# Side-chain swaps in a minibinder against a YCII-related protein

The binder covered a helix and the neighbouring strands of a YCII-related domain-containing protein from Flavobacteriaceae. This surface combined aromatic and aliphatic side chains with glycines, glutamines and charged residues.

Target sequence: MKEFMFLFRGDNEVWDSKSPEEQQKHMQEWQKWIGEMAQQEKFVGGERLYSHGNTIHPGGTKVTDRPLTEGKELVGGYLVIKANNLGEATEMAKDCPALQWDSYVEVREVWPES

Starting binder, 77 residues: PRRLTPEERARALELADQIVEAFAQGRARDPRIYAVIAEFLRIVSQGGPEEDPRIRRVLEALRFMSHLWPFLRRYFQ

Folding the sequences together gives this model.
Amino acid sequence: MKEFMFLFRGDNEVWDSKSPEEQQKHMQEWQKWIGEMAQQEKFVGGERLYSHGNTIHPGGTKVTDRPLTEGKELVGGYLVIKANNLGEATEMAKDCPALQWDSYVEVREVWPES
Amino acid sequence: PRRLTPEERARALELADQIVEAFAQGRARDPRIYAVIAEFLRIVSQGGPEEDPRIRRVLEALRFMSHLWPFLRRYFQ
């Protein structure tokens, strides 16, 4: 199987605006989605990213003290999963709970190791 | 870092299967599953980086979930 990266983009402030009950339900939806992928041996790993960072510009001498993108385009985390092709990876991503919270999932194929 | 013993690996694999099943079935809030997760993490923390993909995959899933699940935060600083 090939590897695909899911890039989670969007505003993290939506989480803080939800009740404890809504946050709990959202966590359970993430658990279920990740558990189903892991049960099929398709889950590899992932990370959450802080919203702060630096951008080094072409040429290497200019640095801005923020990510290159902001708001809805800002990457807040990623997962790596296994799928046979982009279509299958895309169908898997449609079940991502983040999509219910005004967030985006961008699906990109990872360059193969071999 | 030391390798897990064969007994430790077998137990970790059994616990990993229970964790994945509970997640997929929406039962991860069951207090018994909290105990399963705690034991899994205790065993895995005794060894160095795990090479068994079945164990590593569950460890990575728990690490990712630690950002949303306060119970896990103390394990994954």
């Amino acid at each position: 199987m090939k590897e695909f990266m899911f890039l989670f983009r969007g505003d993290n402030e939506v989480w803080d605006s939800k009740s404890p009950e809504e946050q709990q339900k959202h966590m359970q939806e993430w658990q279920k989605w990740i558990g189903e992928m892991a049960q099929q041996e398709k889950f590899v790993g992932g990370e959450r990213l802080y919203s702060h960072g630096n951008t080094i510009h072409p040429g290497g001498t200019k640095v801005t003290d923020r990510p290159l993108t902001e708001g809805k385009e800002l990457v807040g985390g990623y997962l790596v999963i296994k799928a046979n092709n982009l279509g299958e990876a895309t169908e898997m991503a449609k079940d991502c709970p983040a999509l219910q919270w005004d967030s985006y999932v961008e699906v990109r194929e990872v360059w193969p190791e071999s | 870092p030391r390798r897990l013993t064969p007994e430790e690996r077998a137990r970790a694999l059994e616990l990993a299967d229970q964790i994945v099943e509970a997640f997929a079935q929406g039962r991860a809030r069951d207090p018994r599953i909290y105990a399963v997760i705690a034991e899994f993490l205790r065993i895995v923390s005794q060894g160095g980086p795990e090479e068994d993909p079945r164990i590593r995959r569950v460890l990575e899933a728990l690490r990712f979930m630690s950002h949303l699940w306060p119970f896990l935060r103390r394990y994954f600083q």

All structures and effects on binding were computed rather than measured, so they may be mistaken. Each step applied one or two swaps to the template, meaning the best design up to that point, and was compared with it.

## Step 1: F23T and R57F

Together, F23T and R57F were predicted to be severely damaging. In the template, binder Phe23 lay against target Gln31 and Gly35, and binder Arg57 against target Glu41. The variant could not be placed reliably on the target. Threonine may have been too short to cover the glycine, and phenylalanine a poor neighbour for glutamate, but neither swap was tested alone.

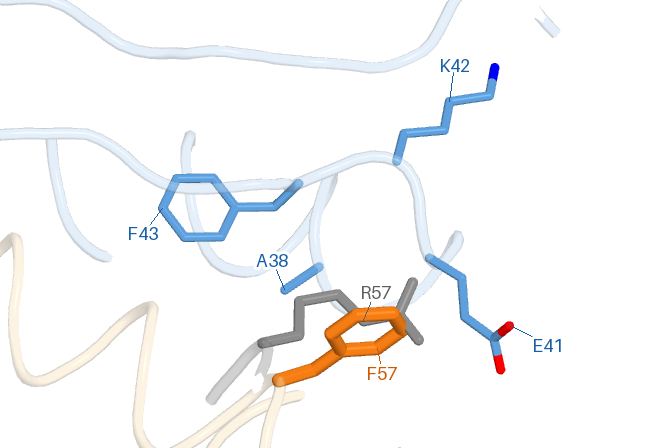
R57F near target Ala38, Glu41, Lys42 and Phe43, with the old side chain gray, the new one orange and target residues blue. The close-ups each come from a single predicted structure, whose polar contacts are dashed; only those that persist from model to model count as bonds in the text.

## Step 2: R29D

R29D outperformed the template in silico by a wide margin and was carried forward. In a binder loop, Arg29 had rested against target Gln24 and Gln28, whereas Asp29 hydrogen-bonded to Gln24. Binder Phe23 also gained a backbone-to-backbone hydrogen bond with target Lys32, and binder Arg57 reached target Ala38. Replacing the long, positive side chain may have let the binder settle more closely along the target helix.

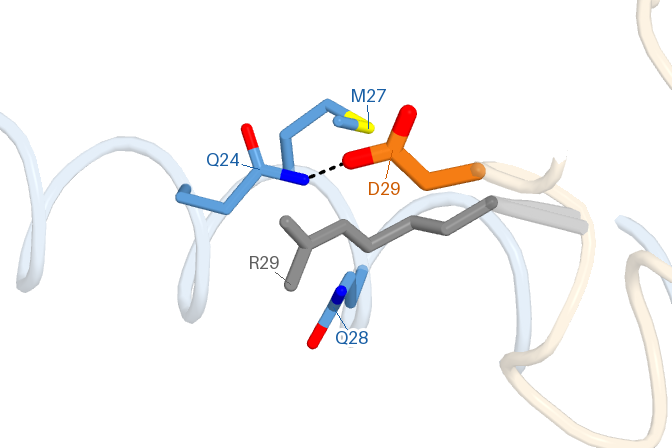
R29D beside target Gln24, Met27 and Gln28.

## Step 3: A24E and F64L

The variant with A24E and F64L underperformed badly in silico. Binder Ala24 had faced target Gly35, Glu36 and Gln39, while binder Phe64 had nestled among target Trp30, Ile34, Gly46, Glu47 and Leu79. No dependable model of the new complex emerged. Repulsion from target Glu36, poorer filling of the hydrophobic patch by leucine, or both could have been responsible.

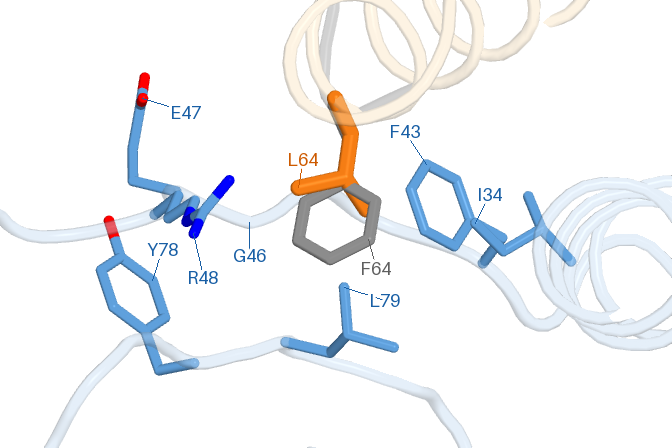
F64L among target Ile34, Phe43, Gly46, Glu47, Arg48, Tyr78 and Leu79.

## Step 4: F23Y

On its own, F23Y was predicted to be highly damaging. Binder Tyr23 still met target Gln31 and Gly35, but the backbone hydrogen bond to target Lys32 disappeared, and binder Asp29 switched its bond from target Gln24 to Gln28. Tyrosine adds only a hydroxyl, which suggested that the ring sat too snugly against the helix to accept an extra polar group.

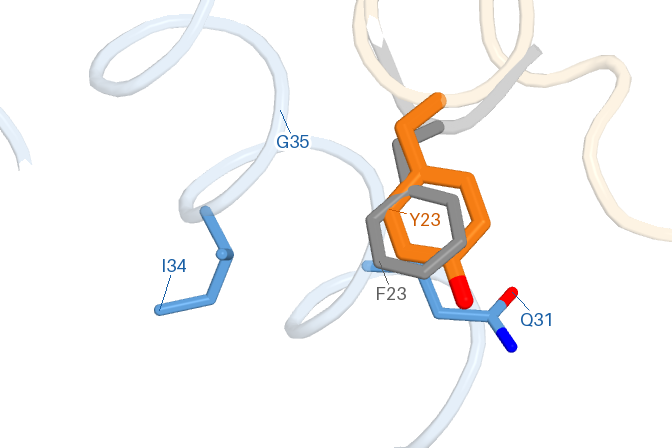
F23Y against target Gln31, Ile34 and Gly35.

## Step 5: R63V and L68F

Combining R63V with L68F in the third helix gave a design that underperformed in silico. Binder Arg63 had formed a salt bridge with target Glu47, which valine only grazed. Binder Phe68 kept leucine's contacts with target Trp15 and Trp30 and added Met27. Meanwhile, binder Arg57 lost its hold on target Ala38 and approached the like-charged target Lys82. Poorer electrostatics may have outweighed the added packing, though the swaps were not separated.

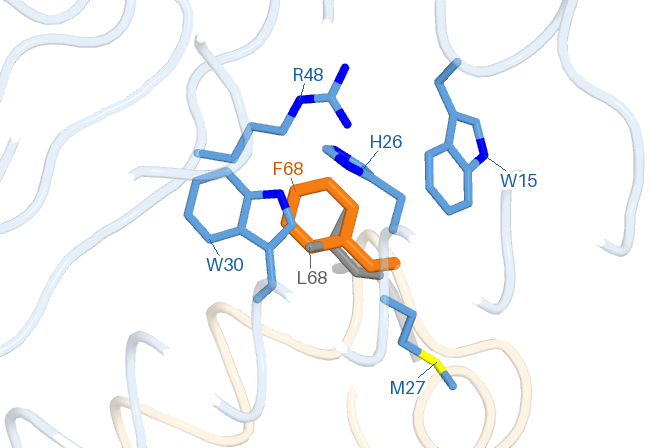
L68F with target Trp15, His26, Met27, Trp30 and Arg48.

## Step 6: F64W

F64W was predicted to be tolerated, with no clear gain, so the template kept phenylalanine. Binder Trp64 retained the old ring's partners and extended to target Phe8, Arg48 and Tyr78, while binder Glu60 came against target Gly45. The site appeared to have room for a larger aromatic group, but touching more residues did not make a better design.

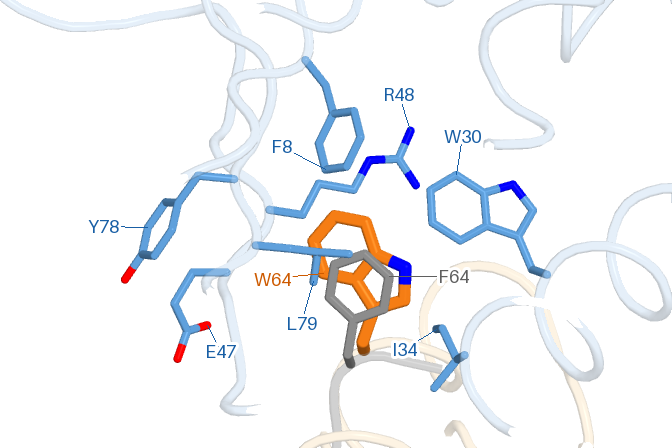
F64W among target Phe8, Trp30, Ile34, Glu47, Arg48, Tyr78 and Leu79.

## Step 7: E60S and L68T

The E60S and L68T pair ran about level with the template in silico and was not kept. Binder Glu60 had only brushed target Phe43, Val44 and Gly45, whereas serine hydrogen-bonded to the backbone of target Gly46. Binder Thr68 stayed on target Trp15 but lost Trp30. Among other shifts, binder Phe64 reached target Phe8. Gains along the strands may have offset the smaller hydrophobic contact.

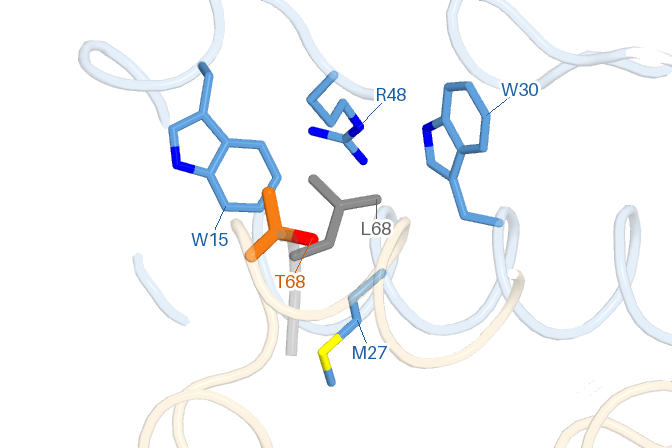
L68T near target Trp15, Met27, Trp30 and Arg48.

## Step 8: V20I

Predicted to be neutral, V20I left the template unchanged. On the binder's first helix, isoleucine touched target Ala38 and Gln39 just as valine had. Binder Ala28 gained contact with target Gln31, and binder Asp29 a hydrogen bond to target Gln28, without evident benefit. Either branched side chain seemed adequate here.

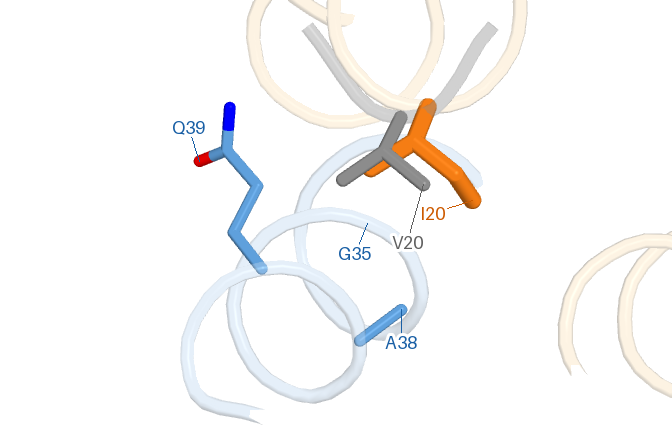
V20I facing target Gly35, Ala38 and Gln39.

## Step 9: D29E

D29E roughly matched the template in silico, and aspartate stayed. Binder Glu29 preserved the hydrogen bond to target Gln24 and added packing against that residue and target Met27, while binder Arg57 lost its packing against target Ala38. The position thus appeared to accept either acidic side chain, since both could reach the same glutamine.

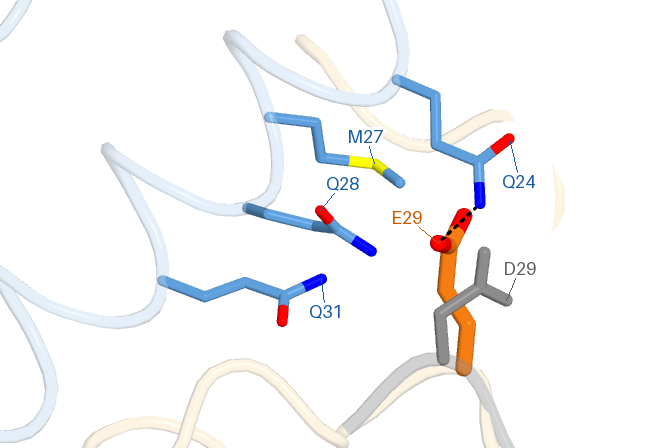
D29E beside target Gln24, Met27, Gln28 and Gln31.

## Step 10: W69I

The W69I swap was predicted to be damaging. In the loop after the binder's third helix, isoleucine met target Met27 and Gln31, as tryptophan had. Binder Ala28 even gained a backbone hydrogen bond to target Gln31, and binder Arg57 a salt bridge to target Glu41. These contacts did not explain the loss, although a short, branched side chain may have covered the surface less well.

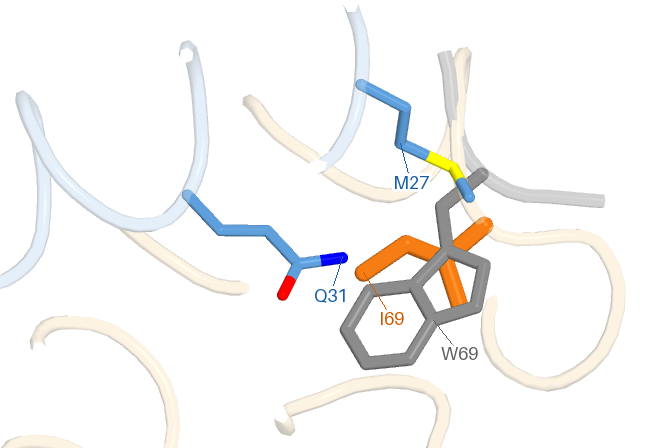
W69I against target Met27 and Gln31.

## Step 11: S45E and F64A

With S45E and F64A, the binder underperformed heavily in silico. Binder Ser45, in the second helix, had made no lasting contact with the target, whereas binder Phe64 had bridged the target's helix and strands. The variant's position on the target was too uncertain to assign contacts. Removal of the ring was the likelier cause, though an effect of the added charge could not be excluded.

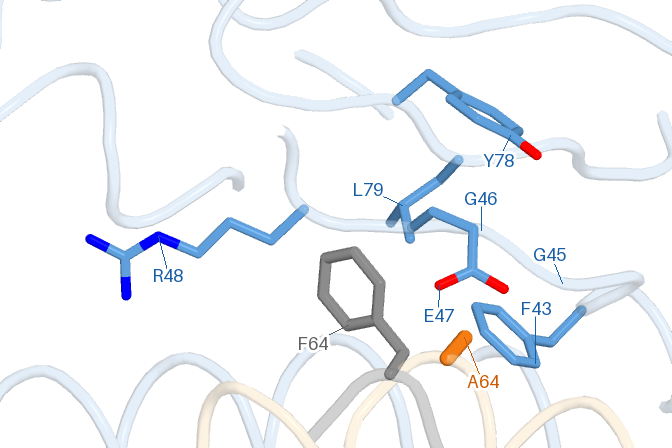
F64A with target Phe43, Gly45, Gly46, Glu47, Arg48, Tyr78 and Leu79.

## Step 12: M65L and W69M

M65L plus W69M underperformed the template in silico. Binder Leu65 kept methionine's contacts with target Trp30, Gln31 and Ile34, and binder Met69 kept tryptophan's with target Met27 and Gln31. The unchanged partners offered no explanation. Branched leucine may have fitted less easily than flexible methionine at position 65, but this pair could not establish that.

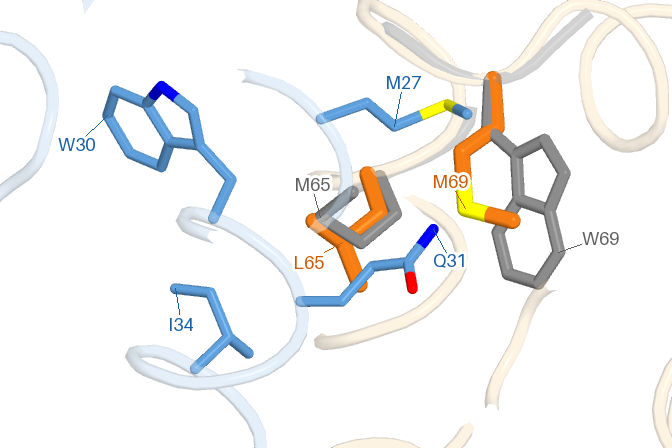
M65L and W69M along target Met27, Trp30, Gln31 and Ile34.

## Step 13: Y34R and W69M

Y34R plus W69M was predicted to be advantageous, and both swaps entered the template. Binder position 34, in the second helix, had no persistent target contact as either residue, and binder Met69 again lay against target Met27 and Gln31. The backbones of binder Arg27 and Ala28 gained hydrogen bonds to target Gln31, and binder Phe23 reached target Ile34. Binder Ala24 lost target Glu36, and binder Arg57 its bond to the backbone of target Ala38.

Since W69M also appeared in step 12, the accompanying swaps accounted for the difference. Whether M65L had hurt, Y34R had helped indirectly, or both remained open.

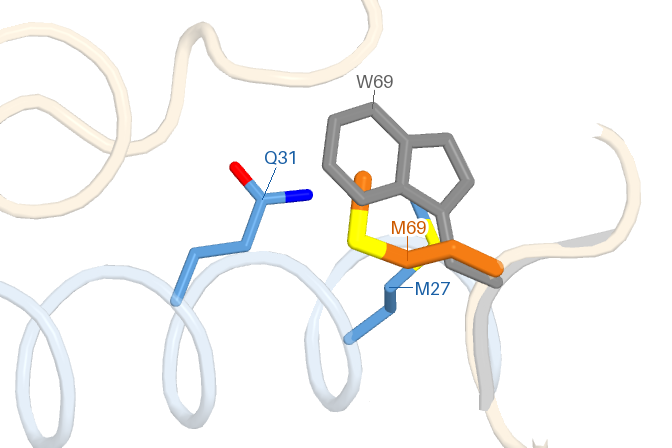
W69M against target Met27 and Gln31.

## Step 14: A24L and P49A

A design carrying A24L and P49A outperformed the template in silico and replaced it. Binder Ala24 had touched target Gly35 and Gln39, and leucine extended this to Glu36. Binder Phe23 regained target Gly35 and binder Arg57 met target Glu41, while binder Val20 and Asp29 lost target Ala38 and Met27, respectively. Binder loop position 49 made no stable target contact before or after. Fuller coverage of the helix by leucine was a plausible reason, but P49A could also have contributed.

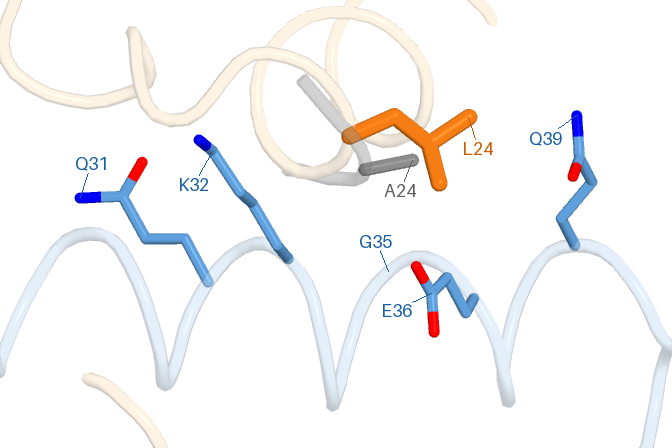
A24L over target Gln31, Lys32, Gly35, Glu36 and Gln39.

## Step 15: F64W and M69P

F64W together with M69P was predicted to be strongly damaging. Binder Trp64 kept phenylalanine's partners and added target Arg48 and Tyr78. Binder Pro69, however, lost target Gln31 and scarcely reached Met27, and binder Met65 also parted from that glutamine. Because F64W had been tolerated on an earlier template, suspicion fell on proline, which has little reach and constrains the backbone.

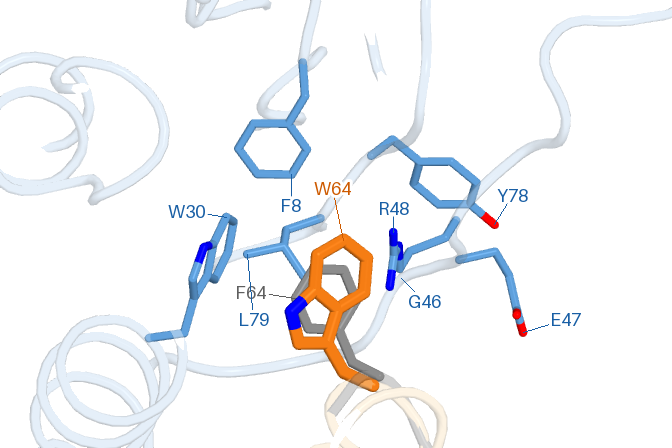
F64W among target Phe8, Trp30, Gly46, Glu47, Arg48, Tyr78 and Leu79.

## Step 16: R27H and A61E

The combination of R27H and A61E greatly underperformed in silico. Binder His27 kept the backbone hydrogen bond to target Gln31. Binder Ala61 had touched target Phe43, and glutamate there also pressed against target Ile34 and Ala38. Binder Val20, Phe23 and Arg57 lost contact with target Gln39, Gly35 and Glu41, respectively. A larger, charged group in this nonpolar spot may have pried the surfaces apart, although A61E was not tested alone.

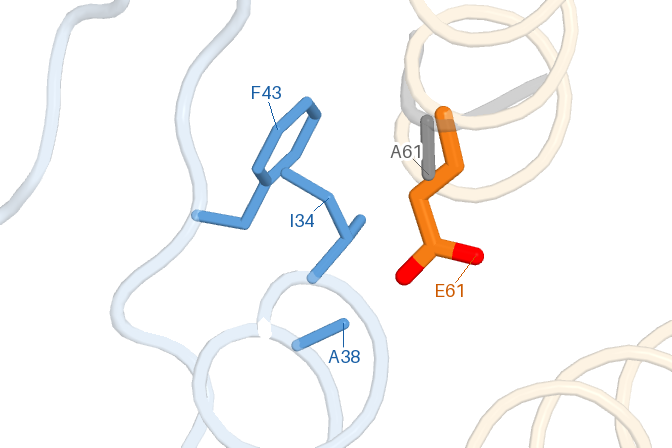
A61E near target Ile34, Ala38 and Phe43.

## The final template: A24L, R29D, Y34R, P49A and W69M

The design from step 14 was the best overall. It far outperformed the starting binder in silico, and its interface was modelled with confidence.

Final binder: PRRLTPEERARALELADQIVEAFLQGRADDPRIRAVIAEFLRIVSQGGAEEDPRIRRVLEALRFMSHLMPFLRRYFQ

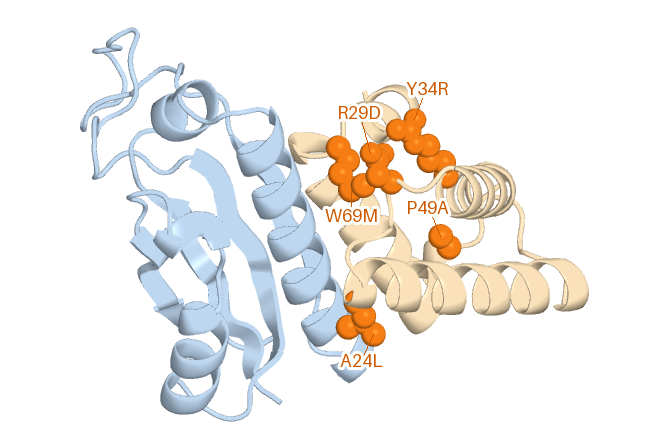
The whole final complex, with the target pale blue, the binder pale orange and side chains that differ from the start as orange spheres.

## What this target wanted from a binder

Along the target helix, the predictions favored phenylalanine at binder position 23, lying over target Gln31, Ile34 and Gly35. Beside it, binder position 20 accepted valine or isoleucine, and leucine at 24 was part of an advantageous pair. In the following loop, an acidic residue at 29 was much preferred to arginine, although it had no steady contact in the final model, where the backbones of binder Arg27 and Ala28 held target Gln31.

Between the target's helix and strands, the favored designs had a large aromatic residue at binder position 64, flanked by a small alanine at 61 and methionine at 65. Binder Leu68 covered target Trp30, and tryptophan or methionine at binder position 69 covered target Met27 and Gln31. Binder Arg57 and His67 met the acidic target residues Glu41 and Glu47, respectively.

Single swaps argued against tyrosine at binder position 23 and isoleucine at 69. Paired swaps argued, less directly, against shrinking 23 or 64, placing glutamate at 24 or 61, putting proline at 69, or exchanging the arginines at 57 and 63 for hydrophobic residues. Throughout, extra contacts alone were a poor guide to predicted binding.